The surface our binder covers is a stretch of beta sheet, where exposed hydrophobic side chains lie among polar ones and loops form the rim. It belongs to the target, a Por secretion system C-terminal sorting domain from Raineya orbicola. The binder is a nanobody of 116 residues, numbered sequentially along its chain.

The target sequence: MYNPVLENWAVERVYPNPAQNKANIDLVALFDENYTIKLFNLQGIEMYEQKGSINKGFNQIEVQFGNNLPKGTYLLLLTTPSQMYQHKLIVQ

The starting nanobody: QVQLVESGGGLVQPGGRLRLSCAASGFTGPIIEMQWYRQSPGTERELVAAITIASGSTDYGDSVKGRFTISRDNAKTTVYLEMNSLKPEDTATYYCSAVTFEGQYWGRGTQVTVSS

Predicted complex (target, then binder):
């Protein structure tokens, strides 16, 4: 299987996991882009959305999903025009 | 086995239309989002359009807004990319991608060429 290669930015880590009311994404980018972050539950329903900017260089994005998100497993999807990244996030 | 199969590519004149299809099969869990990417030789890959499978919510790259439409069938196993007002700069290999809890999956791509 052929995968297209890369990439303005790369995620270094997502923490804490499990998370309570927020999580951080550390990433490094080659140029500025706008992002959308979504959290999906196990049924594929979008439960949270956040938009913002990635700047050239190091970024720490705080994903502030709050205390009202039901406990459980979520798919965190970070998308920009150039690429996407996914991470399994446990909310407790 | 997981499979994504693109179809509908071809040669078309500027101002023309094409409809791409991507059929998904073999997935054991829900597909969360399906996406179209494109890449021309010597360029970086570019997200063209995305659709959240459960809701039908869509997103588009700036270069295609207003000209391209992503949609899904009622069974939510096939997504389409309707491409209108095609320009030479839309020439690329178009790749279908599916996002799941287990990871991201890619098709083999289909070629779109916009030329006189």
């Amino acid at each position: 299987m052929y995968n297209p290669v890369l990439e303005n930015w790369a995620v270094e880590r997502v923490y804490p996991n499990p998370a309570q009311n927020k999580a951080n994404i550390d990433l490094v980018a080659l140029f500025d882009e706008n992002y959308t972050i979504k959290l999906f539950n196990l049924q594929g329903i979008e439960m949270y959305e956040q938009k913002g900017s990635i700047n050239k260089g190091f970024n720490q994005i705080e994903v502030q999903f709050g205390n009202n998100l039901p406990k459980g497993t979520y798919l965190l999807l970070l998308t920009t025009p150039s690429q996407m990244y996914q991470h399994k996030l446990i909310v407790q | 086995q997981v499979q994504l199969v693109e179809s509908g590519g071809g040669l078309v004149q500027p101002g023309g239309r094409l409809r791409l299809s991507c059929a998904a099969s073999g997935f054991t869990g829900p597909i969360i989002e399906m996406q179209w990417y494109r890449q021309s030789p010597g360029t970086e890959r570019e997200l063209v359009a995305a659709i959240t499978i459960a809701s039908g919510s869509t997103d588009y790259g700036d270069s295609v807004k207003g000209r391209f439409t992503i949609s899904r069938d009622n069974a939510k196993t096939t997504v389409y990319l309707e491409m209108n007002s095609l320009k030479p700069e839309d020439t690329a290999t178009y790749y279908c991608s599916a996002v799941t809890f287990e990871g991201q999956y890619w098709g083999r791509g289909t070629q779109v060429t916009v030329s006189s």

Every structure here is computed, and each change in binding is a model's prediction of how good the interface is, with nothing measured.

At the start, the binder's CDR1 sets I32 against target F40 and L75, while its E33 forms a salt bridge with target K38. In CDR3, V99 rests on target L77 and M84, F101 lies against target N41, L42, Y74 and L75, and T100 and Q104 make backbone hydrogen bonds to target Q86. Framework L47 pairs backbone to backbone with target P81. Mutations are always in the binder, and each candidate is compared with its parent, the best design so far.

Does P30W reduce the binder's affinity for the target? Yes, predicted affinity falls sharply. The CDR1 proline only grazes target L42, and with tryptophan there the model cannot place the binder with confidence. The large indole may not fit beside the target's loop, or losing proline may change the shape of CDR1, but there are no reliable new contacts to tell us. We keep the starting design.

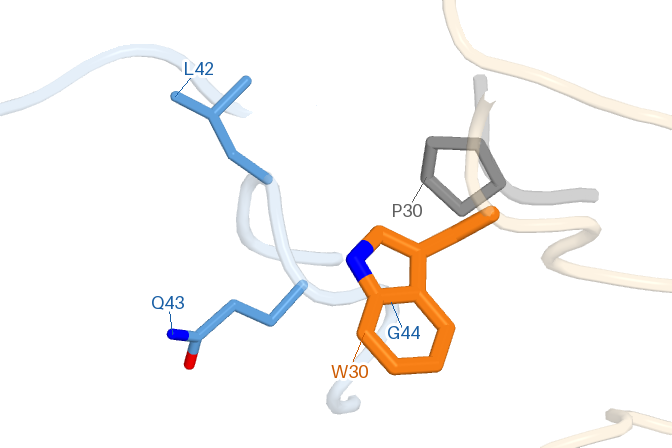
P30W beside target L42, Q43 and G44, with the old side chain gray, the new one orange and the target's residues blue. Each close-up shows one of several predicted models, with close polar atoms joined by dashes; some don't hold up in repeat predictions, and the text doesn't count them.

What happens to binding if we go with I32A? It is predicted to improve. Isoleucine touches target F40 and L75, whereas alanine keeps only F40. Elsewhere, binder P30 settles against target Q43, and binder D59 comes near target E49, an unfavorable pairing of like charges. Perhaps the smaller side chain lets this version of CDR1 sit more comfortably, though the contacts alone do not make the gain obvious. I32A is carried forward.

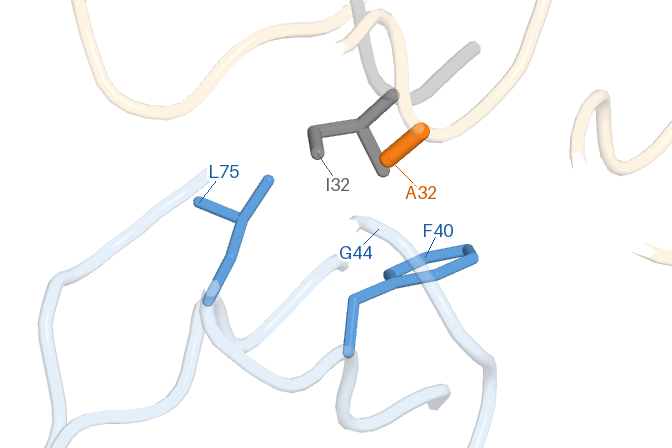
I32A with target F40, G44 and L75.

In what direction, if any, would F101Y together with G103E move binding? Steeply downward, the model predicts. In the parent, F101 nestles among target N41, L42, Y74 and L75, and G103 just brushes target Q86. The candidate has no trustworthy pose. It adds a hydroxyl to a packed ring and replaces a flexible glycine with a charged residue, and this pair alone cannot tell us which matters more. Neither is kept.

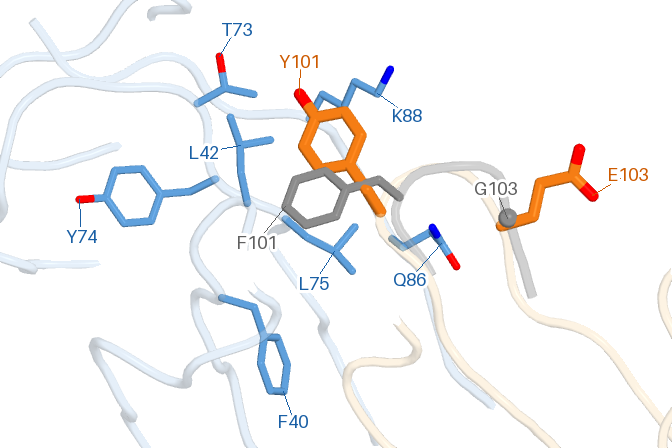
F101Y and G103E laid onto the parent's pose, with target residues including L42, L75, Q86 and K88.

Suppose F101Y were present on its own. Would the nanobody become a poorer binder? Yes, a poorer one by prediction. Tyrosine still lies against target N41, L42 and L75, and it gains hydrogen bonds to the backbone of target F40, N41 and L42. But it loses target Y74, binder Q104 loses its bond to target Q86, and binder E44 shifts from target F31 to L6. The new bonds may not repay the cost of burying a hydroxyl and disturbing the fit. The drop is smaller than with the pair, suggesting that G103E adds harm there. The parent stays.

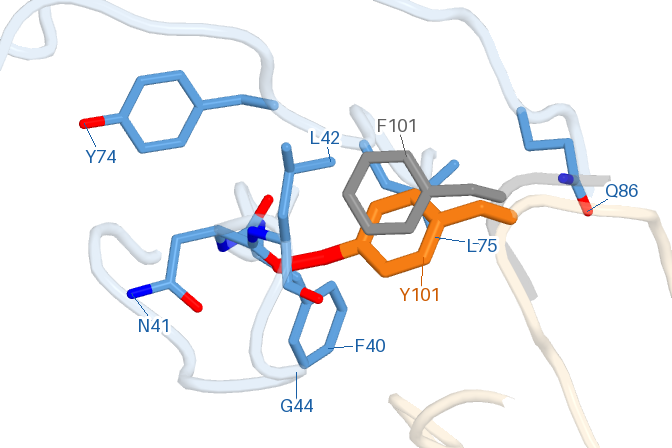
F101Y with target F40, N41, L42, Y74 and L75.

Does P30K with E33L give better affinity than the parent has? No, predicted affinity is far poorer. The parent has P30 against target Q43 and E33 paired with target K38, while the candidate cannot be placed reliably. Leucine cannot form a salt bridge, which is a plausible cause, but the lysine at position 30 could be just as responsible. Both are dropped.

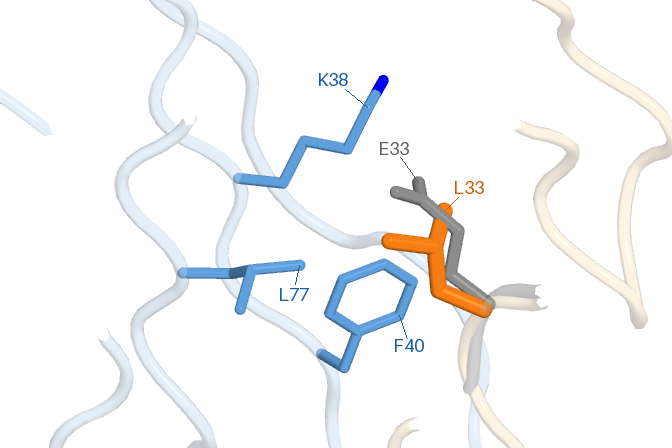
E33L with target K38, F40 and L77.

Does Q104L reduce affinity for the target? No, computed affinity increases. Like glutamine, leucine at this CDR3 position rests on target M84 and makes a backbone hydrogen bond to target Q86. The likely difference is chemical, since a nonpolar side chain is a better neighbor for methionine than an amide is. Around it, binder Y37 reaches target M84, V99 trades M84 for target L75, and F101 adds target T73. Binder D59 also moves away from target E49. Q104L joins I32A in the parent.

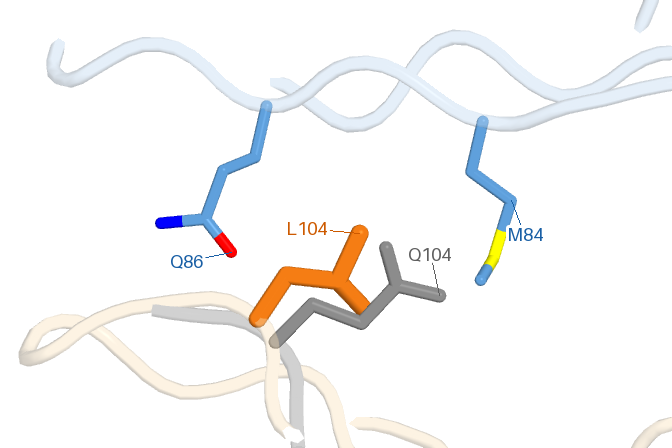
Q104L with target M84 and Q86.

What happens to binding if we go with P30L and T52Q? The model expects it to improve. Leucine keeps the proline's contact with target Q43 and extends to G44. In CDR2, threonine's hydrogen bond to target K38 gives way to a longer glutamine that lies on target F40 and hydrogen bonds to target E46.

CDR3 adjusts too. Binder V99 regains target M84, and F101 picks up target K88 and a backbone bond to target Q86, while L104 loses its own bond to Q86. Broader coverage of the target's loop may explain the gain, but we cannot divide the credit between the mutations. Both are carried forward.

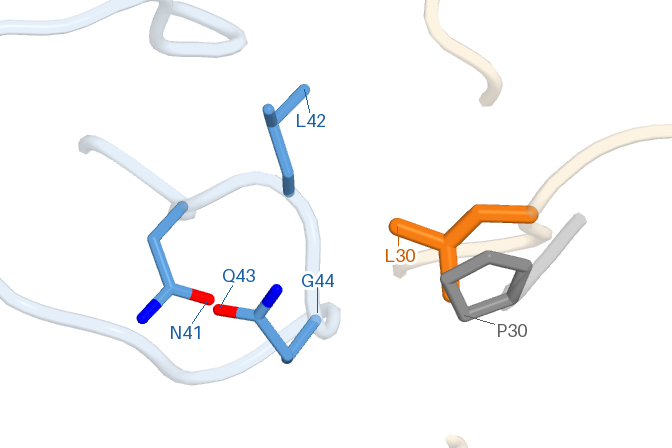
P30L along target N41, L42, Q43 and G44.

In what direction, if any, would F101T move binding? Downward, and by a large predicted margin. Phenylalanine now spans target N41, L42, T73, Y74, L75 and K88, whereas threonine merely skims L42, L75 and K88 and lacks the backbone bond to target Q86. Binder V99 also lets go of target L75 and M84, and L104 of Q86. New contacts from binder E33 to target F40 and from Y37 to the backbone of target T80 do not compensate. The ring appears to anchor its neighbors as well as filling its own site, and we keep it.

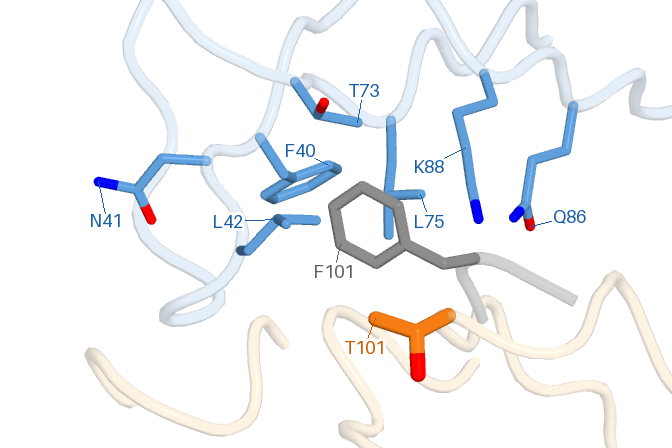
F101T with target residues including L42, T73, L75 and K88.

Suppose L30H and Q52H were present. Would this be a poorer binder? Yes, it is modelled as a much poorer one. H30 keeps target Q43 but loses G44. H52 looks well connected, touching target F40, I45 and E46 and hydrogen bonding to the backbone of G44 and E46. Yet binder V99 loses target L75 and M84, and F101 loses target T73. One reading is that local gains at the rim pull the binder off its hydrophobic center, though we cannot say which histidine does it. The parent is unchanged.

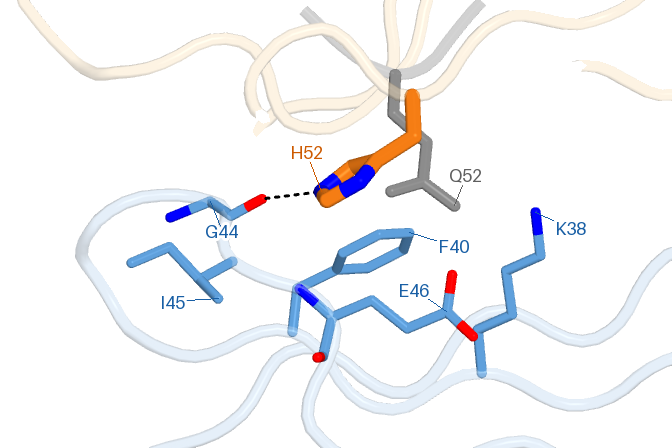
Q52H with target F40, G44, I45 and E46.

Does L30I with L104F give better affinity than the parent has? No, much poorer affinity is predicted. Where L30 lies against target Q43 and G44, isoleucine only grazes that loop. F104 keeps the leucine's contacts with target M84 and Q86 and gains a backbone bond to Q86, but binder F101 loses that bond along with target K88, and binder W106 leaves M84. Both mutations preserve hydrophobicity, so shape is the likely problem, whether the earlier branching at 30 or the bulk at 104. Neither is kept.

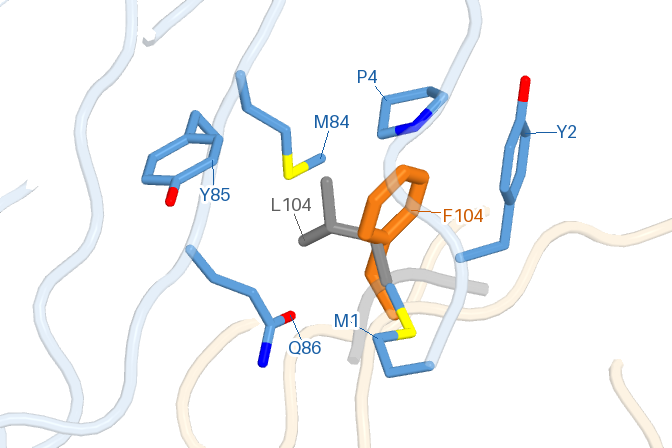
L104F with target residues including M84, Y85 and Q86.

Do A54L and F101N reduce affinity for the target? Yes, computed affinity drops steeply. At CDR2 position 54, leucine is as peripheral to target Q43, G44 and I45 as alanine is. Asparagine at 101 gives up the ring's broad packing and backbone bond, leaving faint contact with target L42, L75 and K88. Binder V99 loses target M84, and L104 loses target Q86. The resemblance to F101T points toward position 101, although A54L is not tested alone. We stay with the parent.

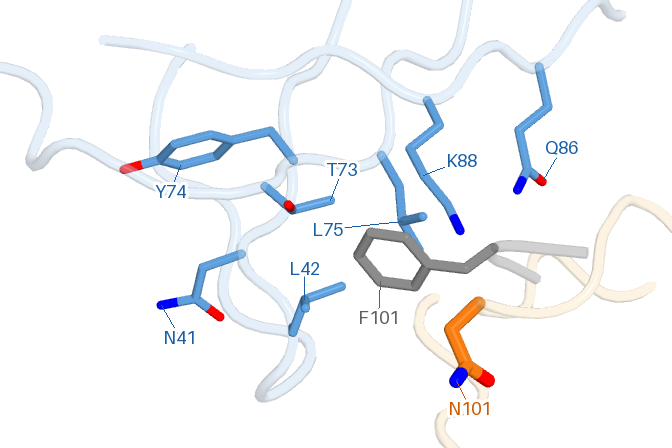
F101N with target residues including L42, Y74, L75 and K88.

What happens to binding if we go with A32I, restoring the original residue? Nothing really, as predicted binding is roughly unchanged. Isoleucine keeps alanine's contact with target F40 and adds G44, which binder L30 gives up. It does not return to target L75. So alanine's earlier advantage seems to depend on its surroundings, which have since changed. With no gain, A32 stays.

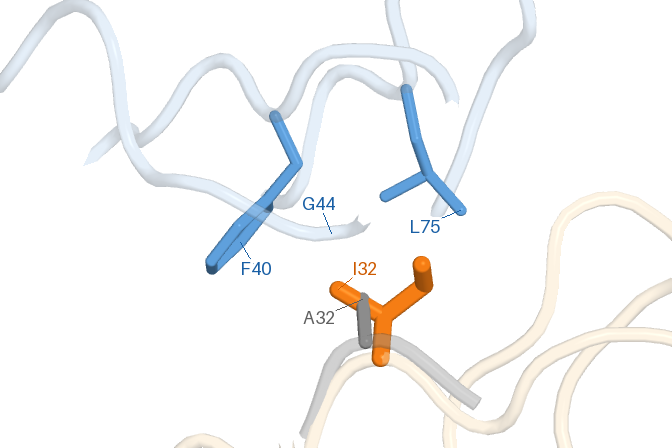
A32I with target F40, G44 and L75.

In what direction, if any, would Q52I move binding? In none to speak of, for the prediction stays put. Isoleucine touches target F40 and E46 but cannot make glutamine's hydrogen bond. Binder R45 gains a bond to the backbone of target S82, while F101 loses target K88. The bond to E46 thus looks dispensable when packing on F40 remains. Q52 is retained.

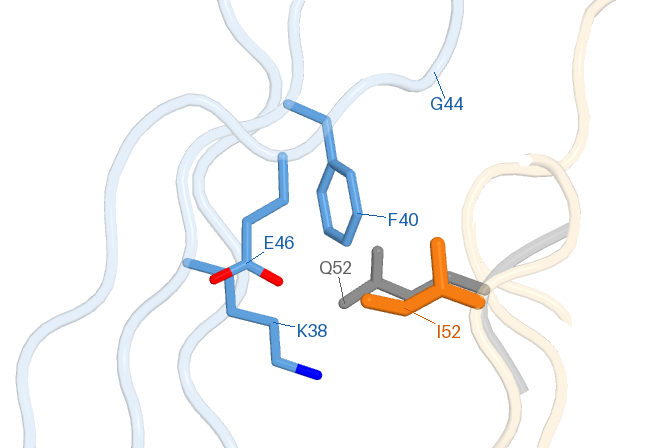
Q52I with target K38, F40, G44 and E46.

Suppose Q52N were present. Would the nanobody become a poorer binder? Yes, the model expects a poorer one. Asparagine has the same amide on a chain one carbon shorter, and it loses both target F40 and E46, bonding instead to the backbone of target G44. Binder E33 moves against F40, without making up the loss. Taken with isoleucine, this suggests that packing matters more here than the amide does. We keep glutamine.

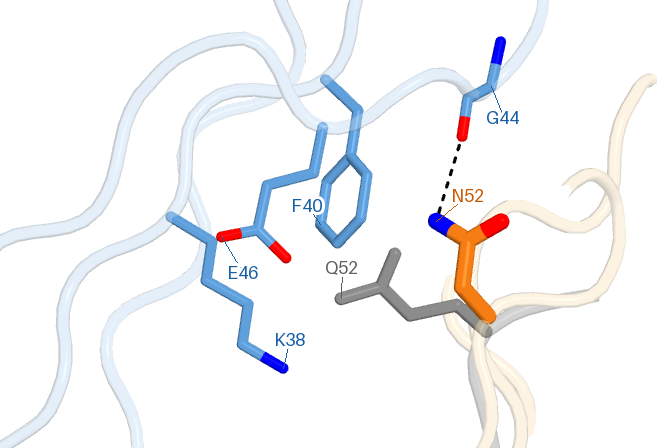
Q52N with target K38, F40, G44 and E46.

Does G103S give better affinity than the parent has? No, predicted affinity is about equal. Serine, like glycine, hardly reaches target Q86, and no other contacts change. This CDR3 position seems to have room for a small side chain but nothing to gain from it, so glycine remains.

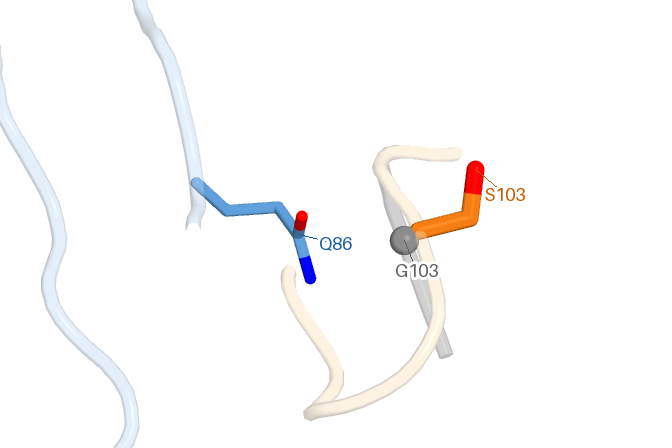
G103S beside target Q86.

Does F101W reduce affinity for the target? Yes, modelled affinity decreases, though less than with threonine. Tryptophan keeps target L42, T73, Y74, L75 and K88, but loses N41 and moves its backbone bond from target Q86 to K88. Binder V99 loses target L75. The larger ring probably fills the site at the price of nudging CDR3 out of place, and the mutation is not kept.

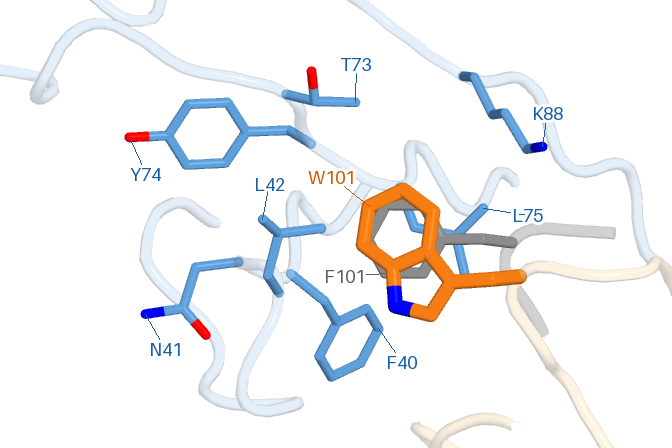
F101W with target residues including N41, L42, Y74, L75 and K88.

The best design overall carries P30L, I32A, T52Q and Q104L. It is predicted to bind far better than the start, with a confidently modelled interface.

Its sequence: QVQLVESGGGLVQPGGRLRLSCAASGFTGLIAEMQWYRQSPGTERELVAAIQIASGSTDYGDSVKGRFTISRDNAKTTVYLEMNSLKPEDTATYYCSAVTFEGLYWGRGTQVTVSS

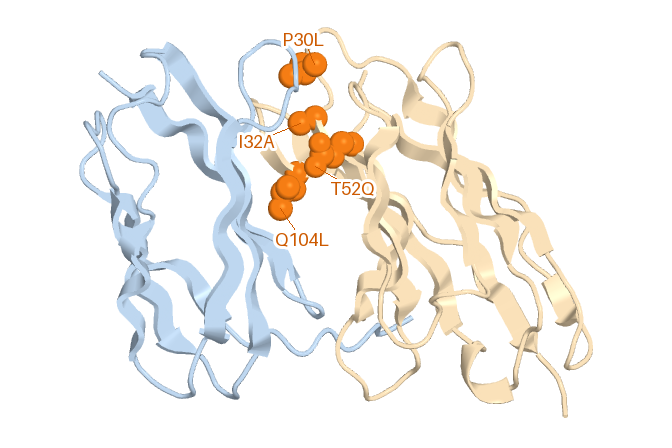
The whole final complex, with the target pale blue, the binder pale orange and the side chains that differ from the start as orange spheres.

So what does this target want from a binder? Above all, the predictions favor phenylalanine at binder position 101, seated among target N41, L42, T73, Y74, L75 and K88. Small polar residues leave that site largely empty, and even tyrosine and tryptophan fare worse. Beside it they favor a hydrophobic cover over target L75, L77 and M84, supplied by V99 and L104 with help from framework Y37 and W106. The best design also keeps CDR3's backbone bonds to target Q86, the L47 backbone pairing with target P81, and the E33 salt bridge to target K38, though none is tested in isolation.

At the rim, the favored design has leucine at 30 along target Q43 and G44, and a residue at 52 that packs on target F40, with glutamine or isoleucine serving equally and asparagine falling short. Position 32 accepts alanine or isoleucine in the final setting, and 103 accepts glycine or serine. The predictions argue against tryptophan at 30, and against gaining hydrogen bonds at the rim when the price is CDR3's hold on the hydrophobic center.